An arginine on a loop of the target, an ASCH domain-containing protein, faces a cluster of acidic side chains on the starting antibody Fv. Around it lie other basic residues, a histidine and an exposed leucine. Every structure and binding verdict here is computed, and none has been tested by experiment.

Target sequence: MTSPAGQQRPLRAFTVHQPYAWSIVHGTKNVENRTRNIAGQYRGLVAIHAGKTFDPTALDFVRDQGDHPPTEPALLRGHIIGVVELVDVTHHHPSSWALPDHLHLVLVNPRPLPTPLPYRGALGLWTPAADTAAAIHAQLRS

Starting Fv: VH: QVQLVETGGGLVQPGGSLRLSCEASEIKIRLNDMTWVRQAPGKGLEWVSLINPGGGKLLSDSLKGRFTVSRDNSKNTMNLEMNSLRAGDTAVYYCARNLEESYPAFDVWGQGTTVTVSS VL: AIQLTQSPSSLSASVGDRVTITCQATHDIDEAINWYQQKPGKAPKLLIYDADDLYTGVPSRFSGSGFGTTFTFTISSLQPEDIATYFCHQTYNYPLIFGPGTKVEIK

The predicted pose of the binder on its target:
Amino acid sequence: MTSPAGQQRPLRAFTVHQPYAWSIVHGTKNVENRTRNIAGQYRGLVAIHAGKTFDPTALDFVRDQGDHPPTEPALLRGHIIGVVELVDVTHHHPSSWALPDHLHLVLVNPRPLPTPLPYRGALGLWTPAADTAAAIHAQLRS
Amino acid sequence: QVQLVETGGGLVQPGGSLRLSCEASEIKIRLNDMTWVRQAPGKGLEWVSLINPGGGKLLSDSLKGRFTVSRDNSKNTMNLEMNSLRAGDTAVYYCARNLEESYPAFDVWGQGTTVTVSS
Amino acid sequence: AIQLTQSPSSLSASVGDRVTITCQATHDIDEAINWYQQKPGKAPKLLIYDADDLYTGVPSRFSGSGFGTTFTFTISSLQPEDIATYFCHQTYNYPLIFGPGTKVEIK
């Protein structure tokens, strides 16, 4: 098989409130803050699922980072909106997105999906259904 | 194991003030989304306020200007400052935390503290 | 803000009966609904989150379903310890409104 970067590791996903999900995929958010290690030993491709909840407390913080998300009605919810690479889990990432005393899931290479997929999220780091993972990979090849 | 304990309730006259505290054990308040919920006698549950690890705060629109939520990380407490109290503020006040950062379901609740506003 | 109604407001049933409670939202909230149990004089307890996900340690006789604006909570076989008031709770938008509650009693 010819694709080392595409080595068969199951695609995983995690759910993030809006507008933070937008900032991961389209903005500058390169760290996800969690109080427990939802990723375990997993490193690699992660789908970003925008959850059903909008977090209005995030607006000032996101704007202070230099991110300009669309207004709340234009933000997708309940969709897989993009893909990143999870490269590290650490406590002391220097990013301005990193909160103290949290684990920092370090995210690189954001790629928006051309056609975001309606999908129900779950807690922690979860696994999309095989047909959904295939649809995501197909969009990334285009 | 994880416990939340509210204190500071009592009897107060209309126009008075109270400060409620929620103390946590086995979790850090500063690392959790923390919520106040109240319940008037014989009535349903009413969401009051949120404070989250990033310092973001929300209050119910009807309570803005009278109530303030805060936390004291050194004491591991969340606080609710209540001013200009009215009879309609009579309730049991609960603190609660979210199940997970990505979903607001309240999986741990305190036993509540009672606030009674009467003349 | 999103408003919730519950029906019925109260009910009585026999031990072993199937009990069903409906929650209606004024807006489409996808699956963003939780269900809580509250016994007299006690704090609420989480039973179901995200419409149909059973919280850890909750007996399997409790279940939920629904999408959009109409949600259903079911006790498949009512037990004596299930006497309580049951609340739905929407998590789509702040303020996170609760339903008015349904009181369940044993005949």

Numbering is sequential along each chain. Antibody residues are marked heavy or light, and all others belong to the target. Each mutant is built on and compared with the baseline, the best design so far.

What does heavy Glu101Asp/Ser102Asp with light Asn93Arg do? In CDR-H3, heavy Glu101 hydrogen-bonds to Thr35 and lies against Arg34, while heavy Ser102 touches Thr15 and bonds through its backbone to His17. Light Asn93, in CDR-L3, hydrogen-bonds to Arg77.

Prediction: The modelled interface deteriorates sharply. Heavy Asp101 pairs with Arg34 and Arg36 but abandons Thr35, and heavy Asp102 only grazes His17. Light Arg93 gains a salt bridge to Glu72 but sits near the like-charged Arg77. Any of these could contribute.

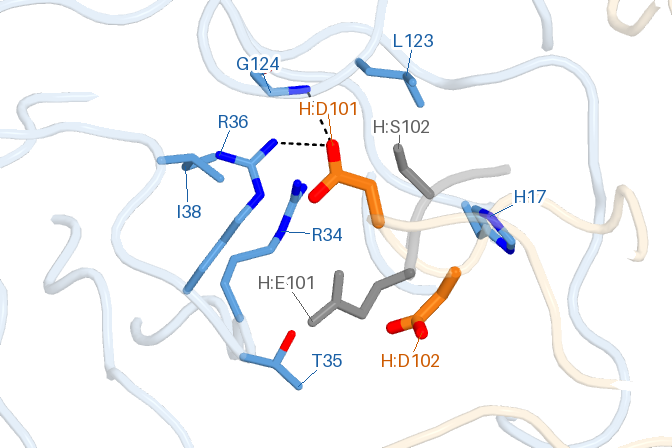
Heavy Glu101Asp/Ser102Asp near His17, Arg34, Thr35 and Arg36, with old side chains gray, new ones orange and target residues blue. These views use one predicted model apiece and draw its polar contacts as dashes; the text goes by what most predictions agree on, which may be fewer bonds.

What if heavy Ser102Ala removes only the hydroxyl from the residue beside Thr15 and His17?

Prediction: Predicted binding is reduced. Alanine keeps both contacts, and heavy Tyr103 even gains Ala122 and Leu123, so the contacts do not explain the decline.

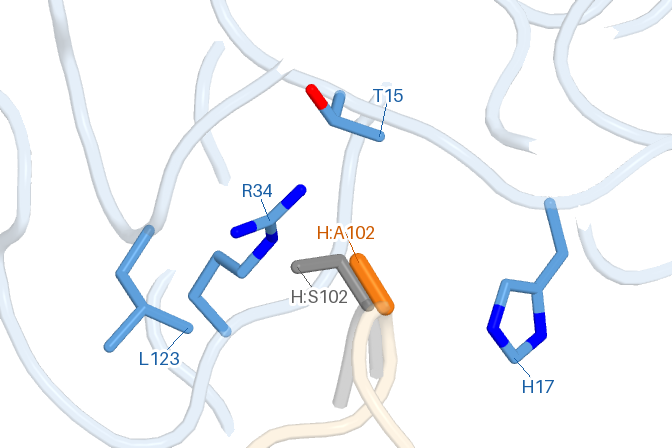
Heavy Ser102Ala beside Thr15 and His17.

Light Glu31, in CDR-L1, forms a salt bridge with Lys52 and rests against Arg120. How does light Glu31Gly fare?

Prediction: The modelled interface improves, and this becomes the baseline. Glycine scarcely reaches Lys52, but light Ala32 now packs against that lysine and light Asp50 takes over the salt bridge. Removing the side chain probably makes room for its neighbours.

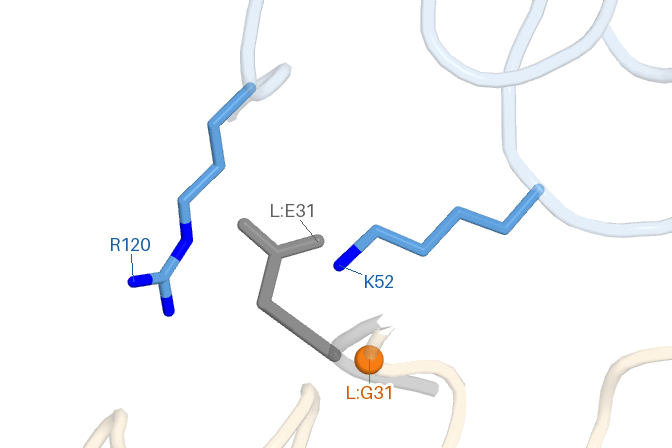
Light Glu31Gly near Lys52 and Arg120.

Heavy Arg30, in CDR-H1, pairs with the target's Asp101, and heavy Pro104 rests on Thr53. What follows from heavy Arg30Asn/Pro104Arg?

Prediction: Predicted binding is reduced. Heavy Asn30 loses the salt bridge, while heavy Arg104 gains one to Asp55 and a hydrogen bond to His17. These may not repay the lost charge pair or the rigidity of proline.

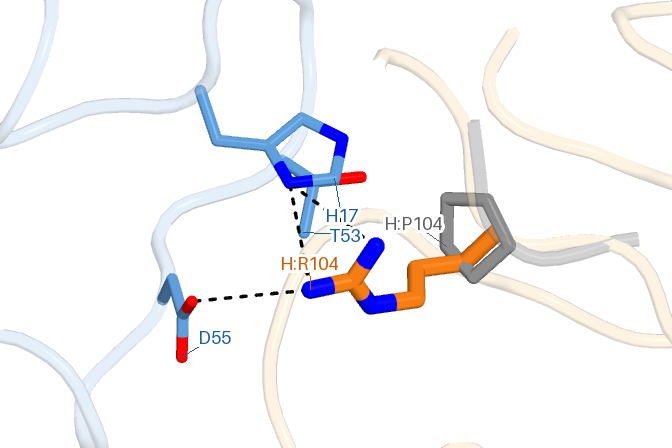
Heavy Pro104Arg among His17, Thr53 and Asp55.

How does heavy Leu31Tyr/Glu100His with light Gly31Arg compare? Heavy Leu31 touches the target's Asp101, and light Gly31 skims Lys52. Heavy Glu100 pairs with Arg34 and Arg36, touches Leu123 and bonds to the Gly124 backbone.

Prediction: There is a large drop in predicted binding. Heavy Tyr31 adds contact with Thr35, but heavy His100 keeps only Leu123, and light Arg31 presses against Arg120. Removing an acid and adding a base plausibly suits this positive surface poorly.

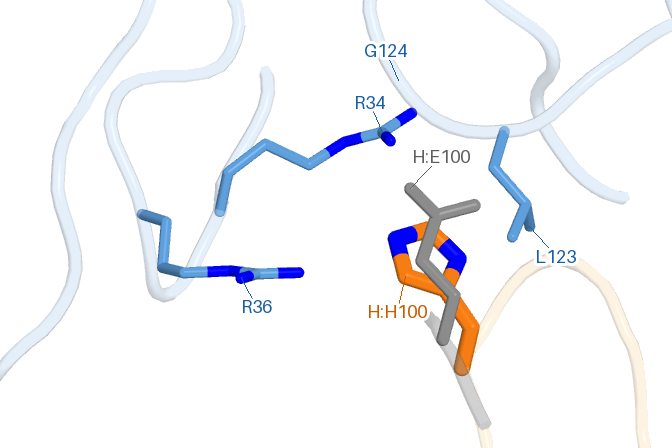
Heavy Glu100His near Arg34, Arg36 and Leu123.

What is the effect of light Asn93Tyr alone, at the residue that hydrogen-bonds to Arg77?

Prediction: The modelled interface deteriorates greatly. Tyrosine merely brushes Glu72 and Arg77, and neighbouring light Tyr92 loses its backbone bond to Phe54. The compact amide seems to help seat the loop.

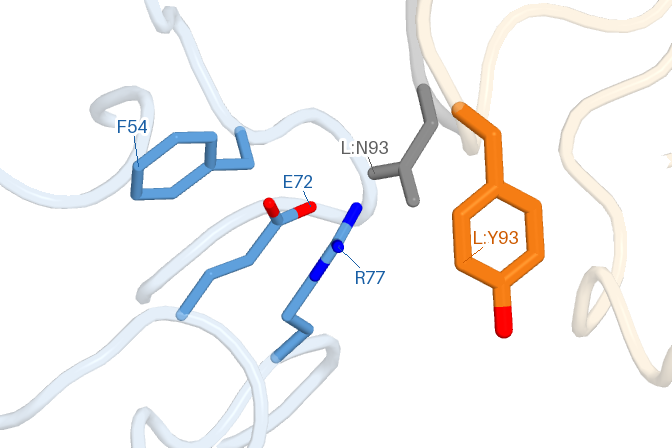
Light Asn93Tyr near Phe54, Glu72 and Arg77.

Light Asp53 is among the CDR-L2 acids paired with Arg120. Where does light Asp53Tyr lead?

Prediction: Predicted binding is essentially unchanged, and the baseline stays. Tyrosine lies against Arg120 and hydrogen-bonds to the Gly121 backbone, apparently offsetting the lost salt bridge while other acids remain nearby.

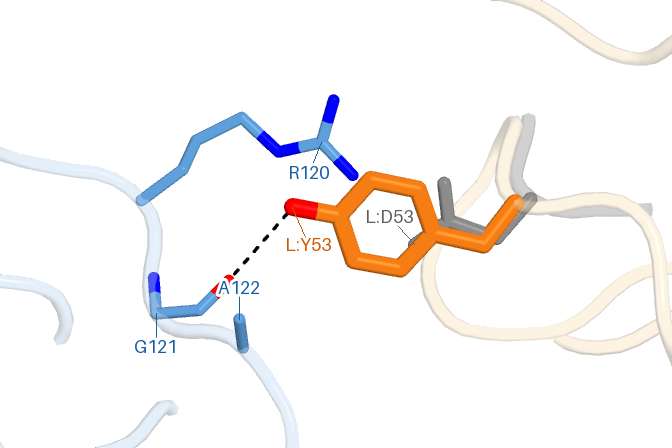
Light Asp53Tyr beside Arg120 and Gly121.

What about heavy Pro53Met/Ser102Asn with light Tyr92Gly? Heavy Pro53 grazes Leu99 and His102, and heavy Ser102 meets Thr15 and His17. Light Tyr92 packs against Lys52 and Arg77, with backbone bonds to Phe54 and Arg77.

Prediction: Predicted binding is much reduced. Heavy Met53 settles on His102, but heavy Asn102 leaves Thr15, and light Gly92 retains only the bond to Arg77. Losing the ring and loosening the backbone may be costly, though the mutations are not separated.

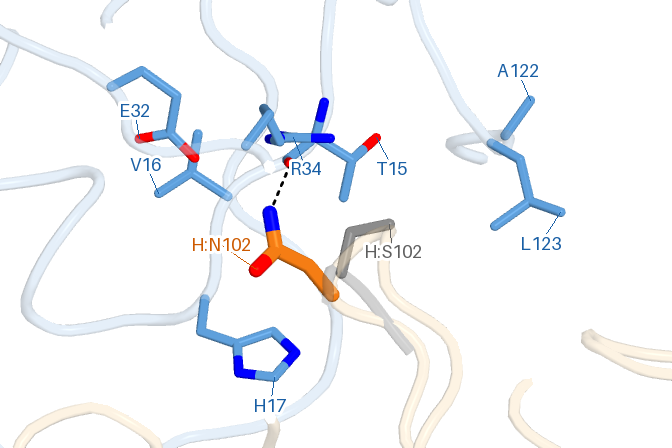
Heavy Ser102Asn near Thr15 and His17.

Heavy Asn52, in CDR-H2, hydrogen-bonds to Thr57, and light Asp53 pairs with Arg120. What comes of heavy Asn52Ser with light Asp53Glu?

Prediction: The modelled interface improves, and both mutations enter the baseline. Each keeps its interaction, while heavy Leu50 gains Thr57 and heavy Leu31 gains His102. The smaller serine may allow a closer approach, but the glutamate could matter too.

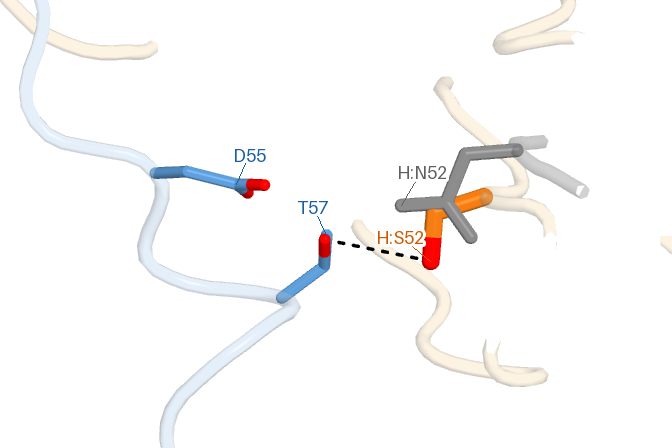
Heavy Asn52Ser beside Asp55 and Thr57.

How does heavy Ser102Thr, which adds a methyl group to the residue touching Thr15 and His17, turn out?

Prediction: Predicted binding is reduced. The backbone bond to His17 survives, but the Thr15 contact goes, and heavy Leu99 leaves Leu123. Since alanine also falls short, the position may need both small size and a hydroxyl.

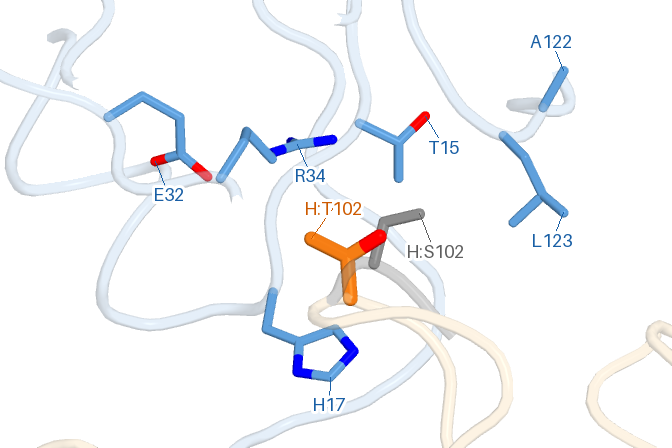
Heavy Ser102Thr near Thr15, His17 and Leu123.

Light Gly31 is just within reach of Lys52, and light Asp52 pairs with Arg120. What happens with light Gly31His/Asp52Phe?

Prediction: The modelled interface deteriorates. Both rings touch Arg120, and the histidine also meets Lys52. However, the replaced aspartate's salt bridge is gone, as is the one between light Asp30 and Lys52. Packing seems a poor trade for these charge pairs.

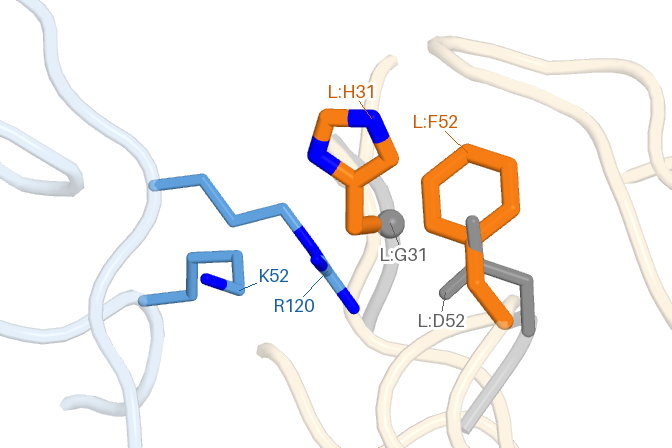
Light Gly31His/Asp52Phe beside Lys52 and Arg120.

Heavy Glu101 bonds to both the side chain and backbone of Thr35. What does heavy Glu101Asp do by itself?

Prediction: Predicted binding is reduced. Aspartate still touches Arg34 but loses Thr35, and heavy Glu100 no longer pairs with Arg34. With charge conserved, the shorter reach is the likely cause.

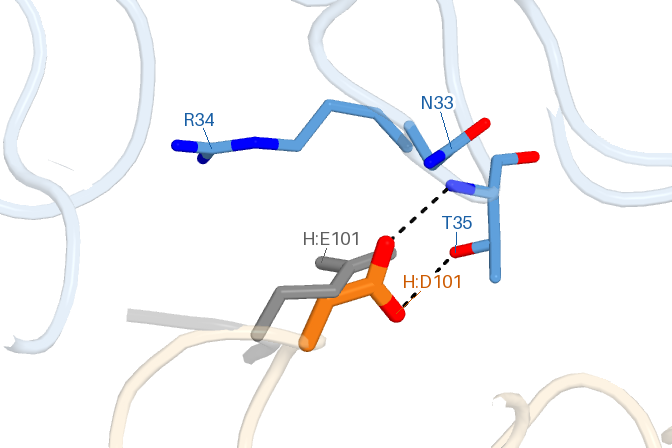
Heavy Glu101Asp near Arg34 and Thr35.

In CDR-H2, heavy Gly56 skims Thr57, and heavy Leu58 lightly touches Pro56 and Thr57. How does heavy Gly56Thr/Leu58Trp perform?

Prediction: Predicted binding falls steeply. The complex cannot be placed reliably, so its contacts are unknown. Added bulk or lost glycine flexibility might be responsible.

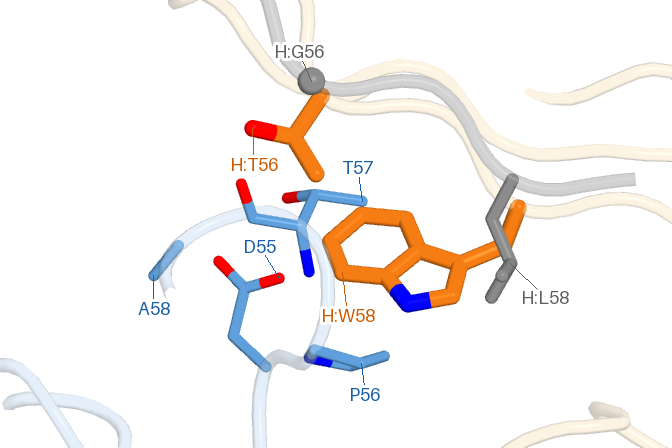
Heavy Gly56Thr/Leu58Trp laid onto the baseline's pose, near Pro56 and Thr57.

Heavy Glu100 engages Arg34, Arg36, Leu123 and Gly124, and framework residue light Tyr49 also rests on Leu123. What results from heavy Glu100Phe with light Tyr49Arg?

Prediction: The modelled interface deteriorates severely. Heavy Phe100 only brushes His17, light Arg49 hardly meets Leu123, and heavy Glu101 loses its Thr35 bonds. Uncovering the leucine and making the binder more positive probably both hurt.

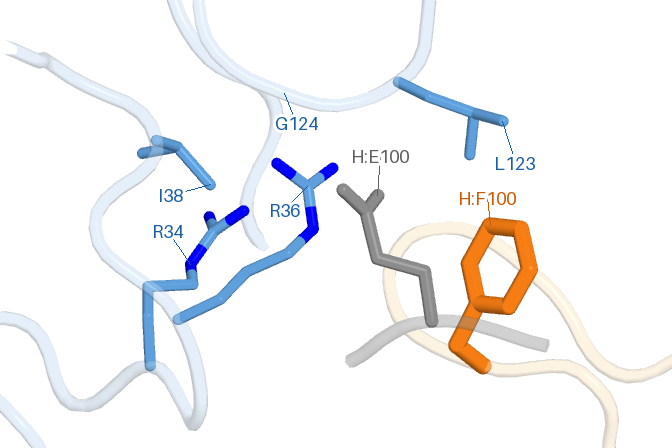
Heavy Glu100Phe near Arg34, Arg36 and Leu123.

What of light Gly31Trp/Tyr92Arg? The glycine skims Lys52, while the tyrosine lies against Arg77 and makes backbone bonds to it and Phe54.

Prediction: Predicted binding is reduced. Light Trp31 packs against Lys52 and Arg120, but light Arg92 loses Phe54 and brings positive charge beside Arg77. Heavy Glu100 also loses Arg34 and Gly124, suggesting a wider shift in fit.

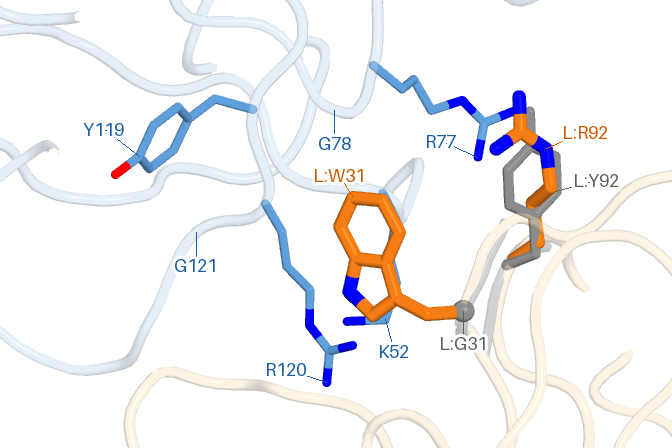
Light Gly31Trp/Tyr92Arg near Lys52, Arg77 and Arg120.

How does light Asn93Lys, replacing the amide bonded to Arg77, affect the complex?

Prediction: The modelled interface deteriorates. Lysine loses that bond and only grazes Glu72, while CDR-H3 loses interactions with Arg34, Thr35 and Gly124. As with tyrosine and arginine here, a longer side chain seems unable to stand in for asparagine.

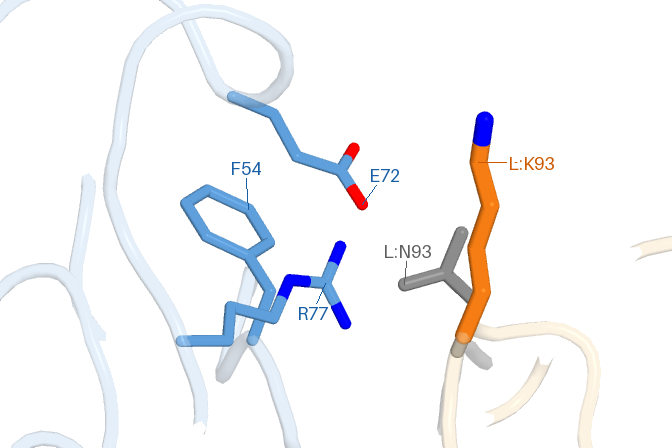
Light Asn93Lys near Glu72 and Arg77.

Heavy Ile29 and heavy Asp33, in CDR-H1, make no lasting target contact, whereas heavy Glu100 engages Arg34, Arg36, Leu123 and Gly124. What does heavy Ile29Leu/Asp33Tyr/Glu100Asp give?

Prediction: Predicted binding is improved, and these mutations are kept. Heavy Leu29 stays clear of the target, and heavy Asp100 retains only Leu123, so those salt bridges are dispensable here. Heavy Tyr33 packs against His17 and Asp55 and hydrogen-bonds to the latter. It is a plausible source of the gain, although no mutant isolates it.

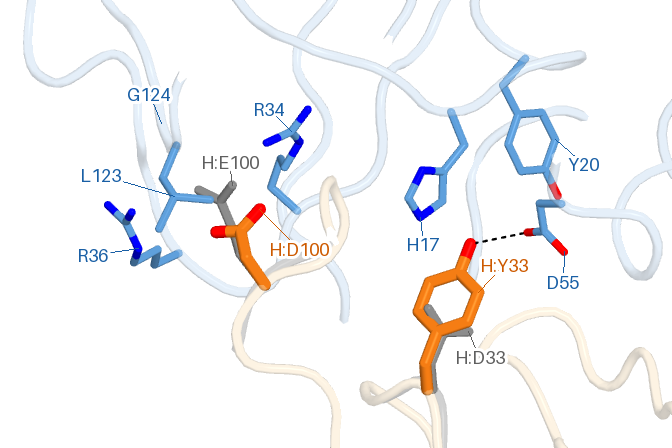
Heavy Asp33Tyr/Glu100Asp near His17, Arg34, Arg36, Asp55 and Leu123.

The best design overall combines heavy Ile29Leu/Asp33Tyr/Asn52Ser/Glu100Asp with light Glu31Gly/Asp53Glu. Its interface is confidently modelled, and its predicted binding is greatly improved over the start.

Final Fv: VH: QVQLVETGGGLVQPGGSLRLSCEASEIKLRLNYMTWVRQAPGKGLEWVSLISPGGGKLLSDSLKGRFTVSRDNSKNTMNLEMNSLRAGDTAVYYCARNLDESYPAFDVWGQGTTVTVSS VL: AIQLTQSPSSLSASVGDRVTITCQATHDIDGAINWYQQKPGKAPKLLIYDADELYTGVPSRFSGSGFGTTFTFTISSLQPEDIATYFCHQTYNYPLIFGPGTKVEIK

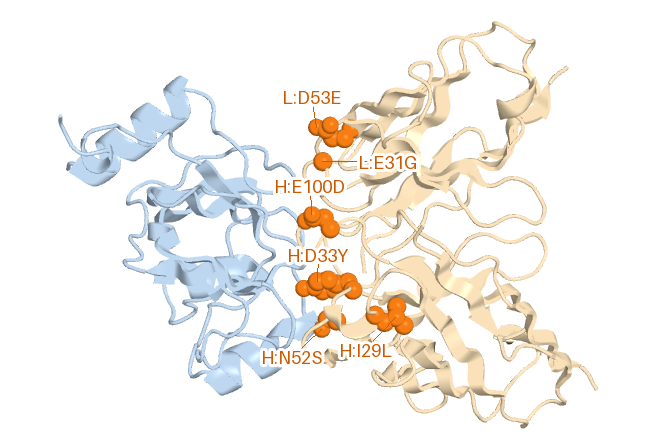
The final complex, with the target pale blue, the binder pale orange and side chains that differ from the start as orange spheres.

Against this target, the predictions favor acids around Lys52 and Arg120, at light positions 30, 50, 52 and 53, although the last tolerates tyrosine. Glycine at light 31 appears to leave them useful room. Light Tyr92 and light Asn93 suit Arg77, while light Tyr49 and heavy Leu99 cover Leu123.

On the heavy chain, they favor glutamate at 101 to reach Thr35 and serine at 102 beside Thr15. Heavy 100 stays acidic in every improved design, even without salt bridges. Heavy Arg30 pairs with the target's Asp101, and heavy Tyr33 by Asp55 and heavy Ser52 by Thr57 are supported as parts of combinations. The predictions argue against long replacements for light Asn93 and, less directly, against positive charge beside the target's arginines or added bulk at light 31, heavy 56 and heavy 58.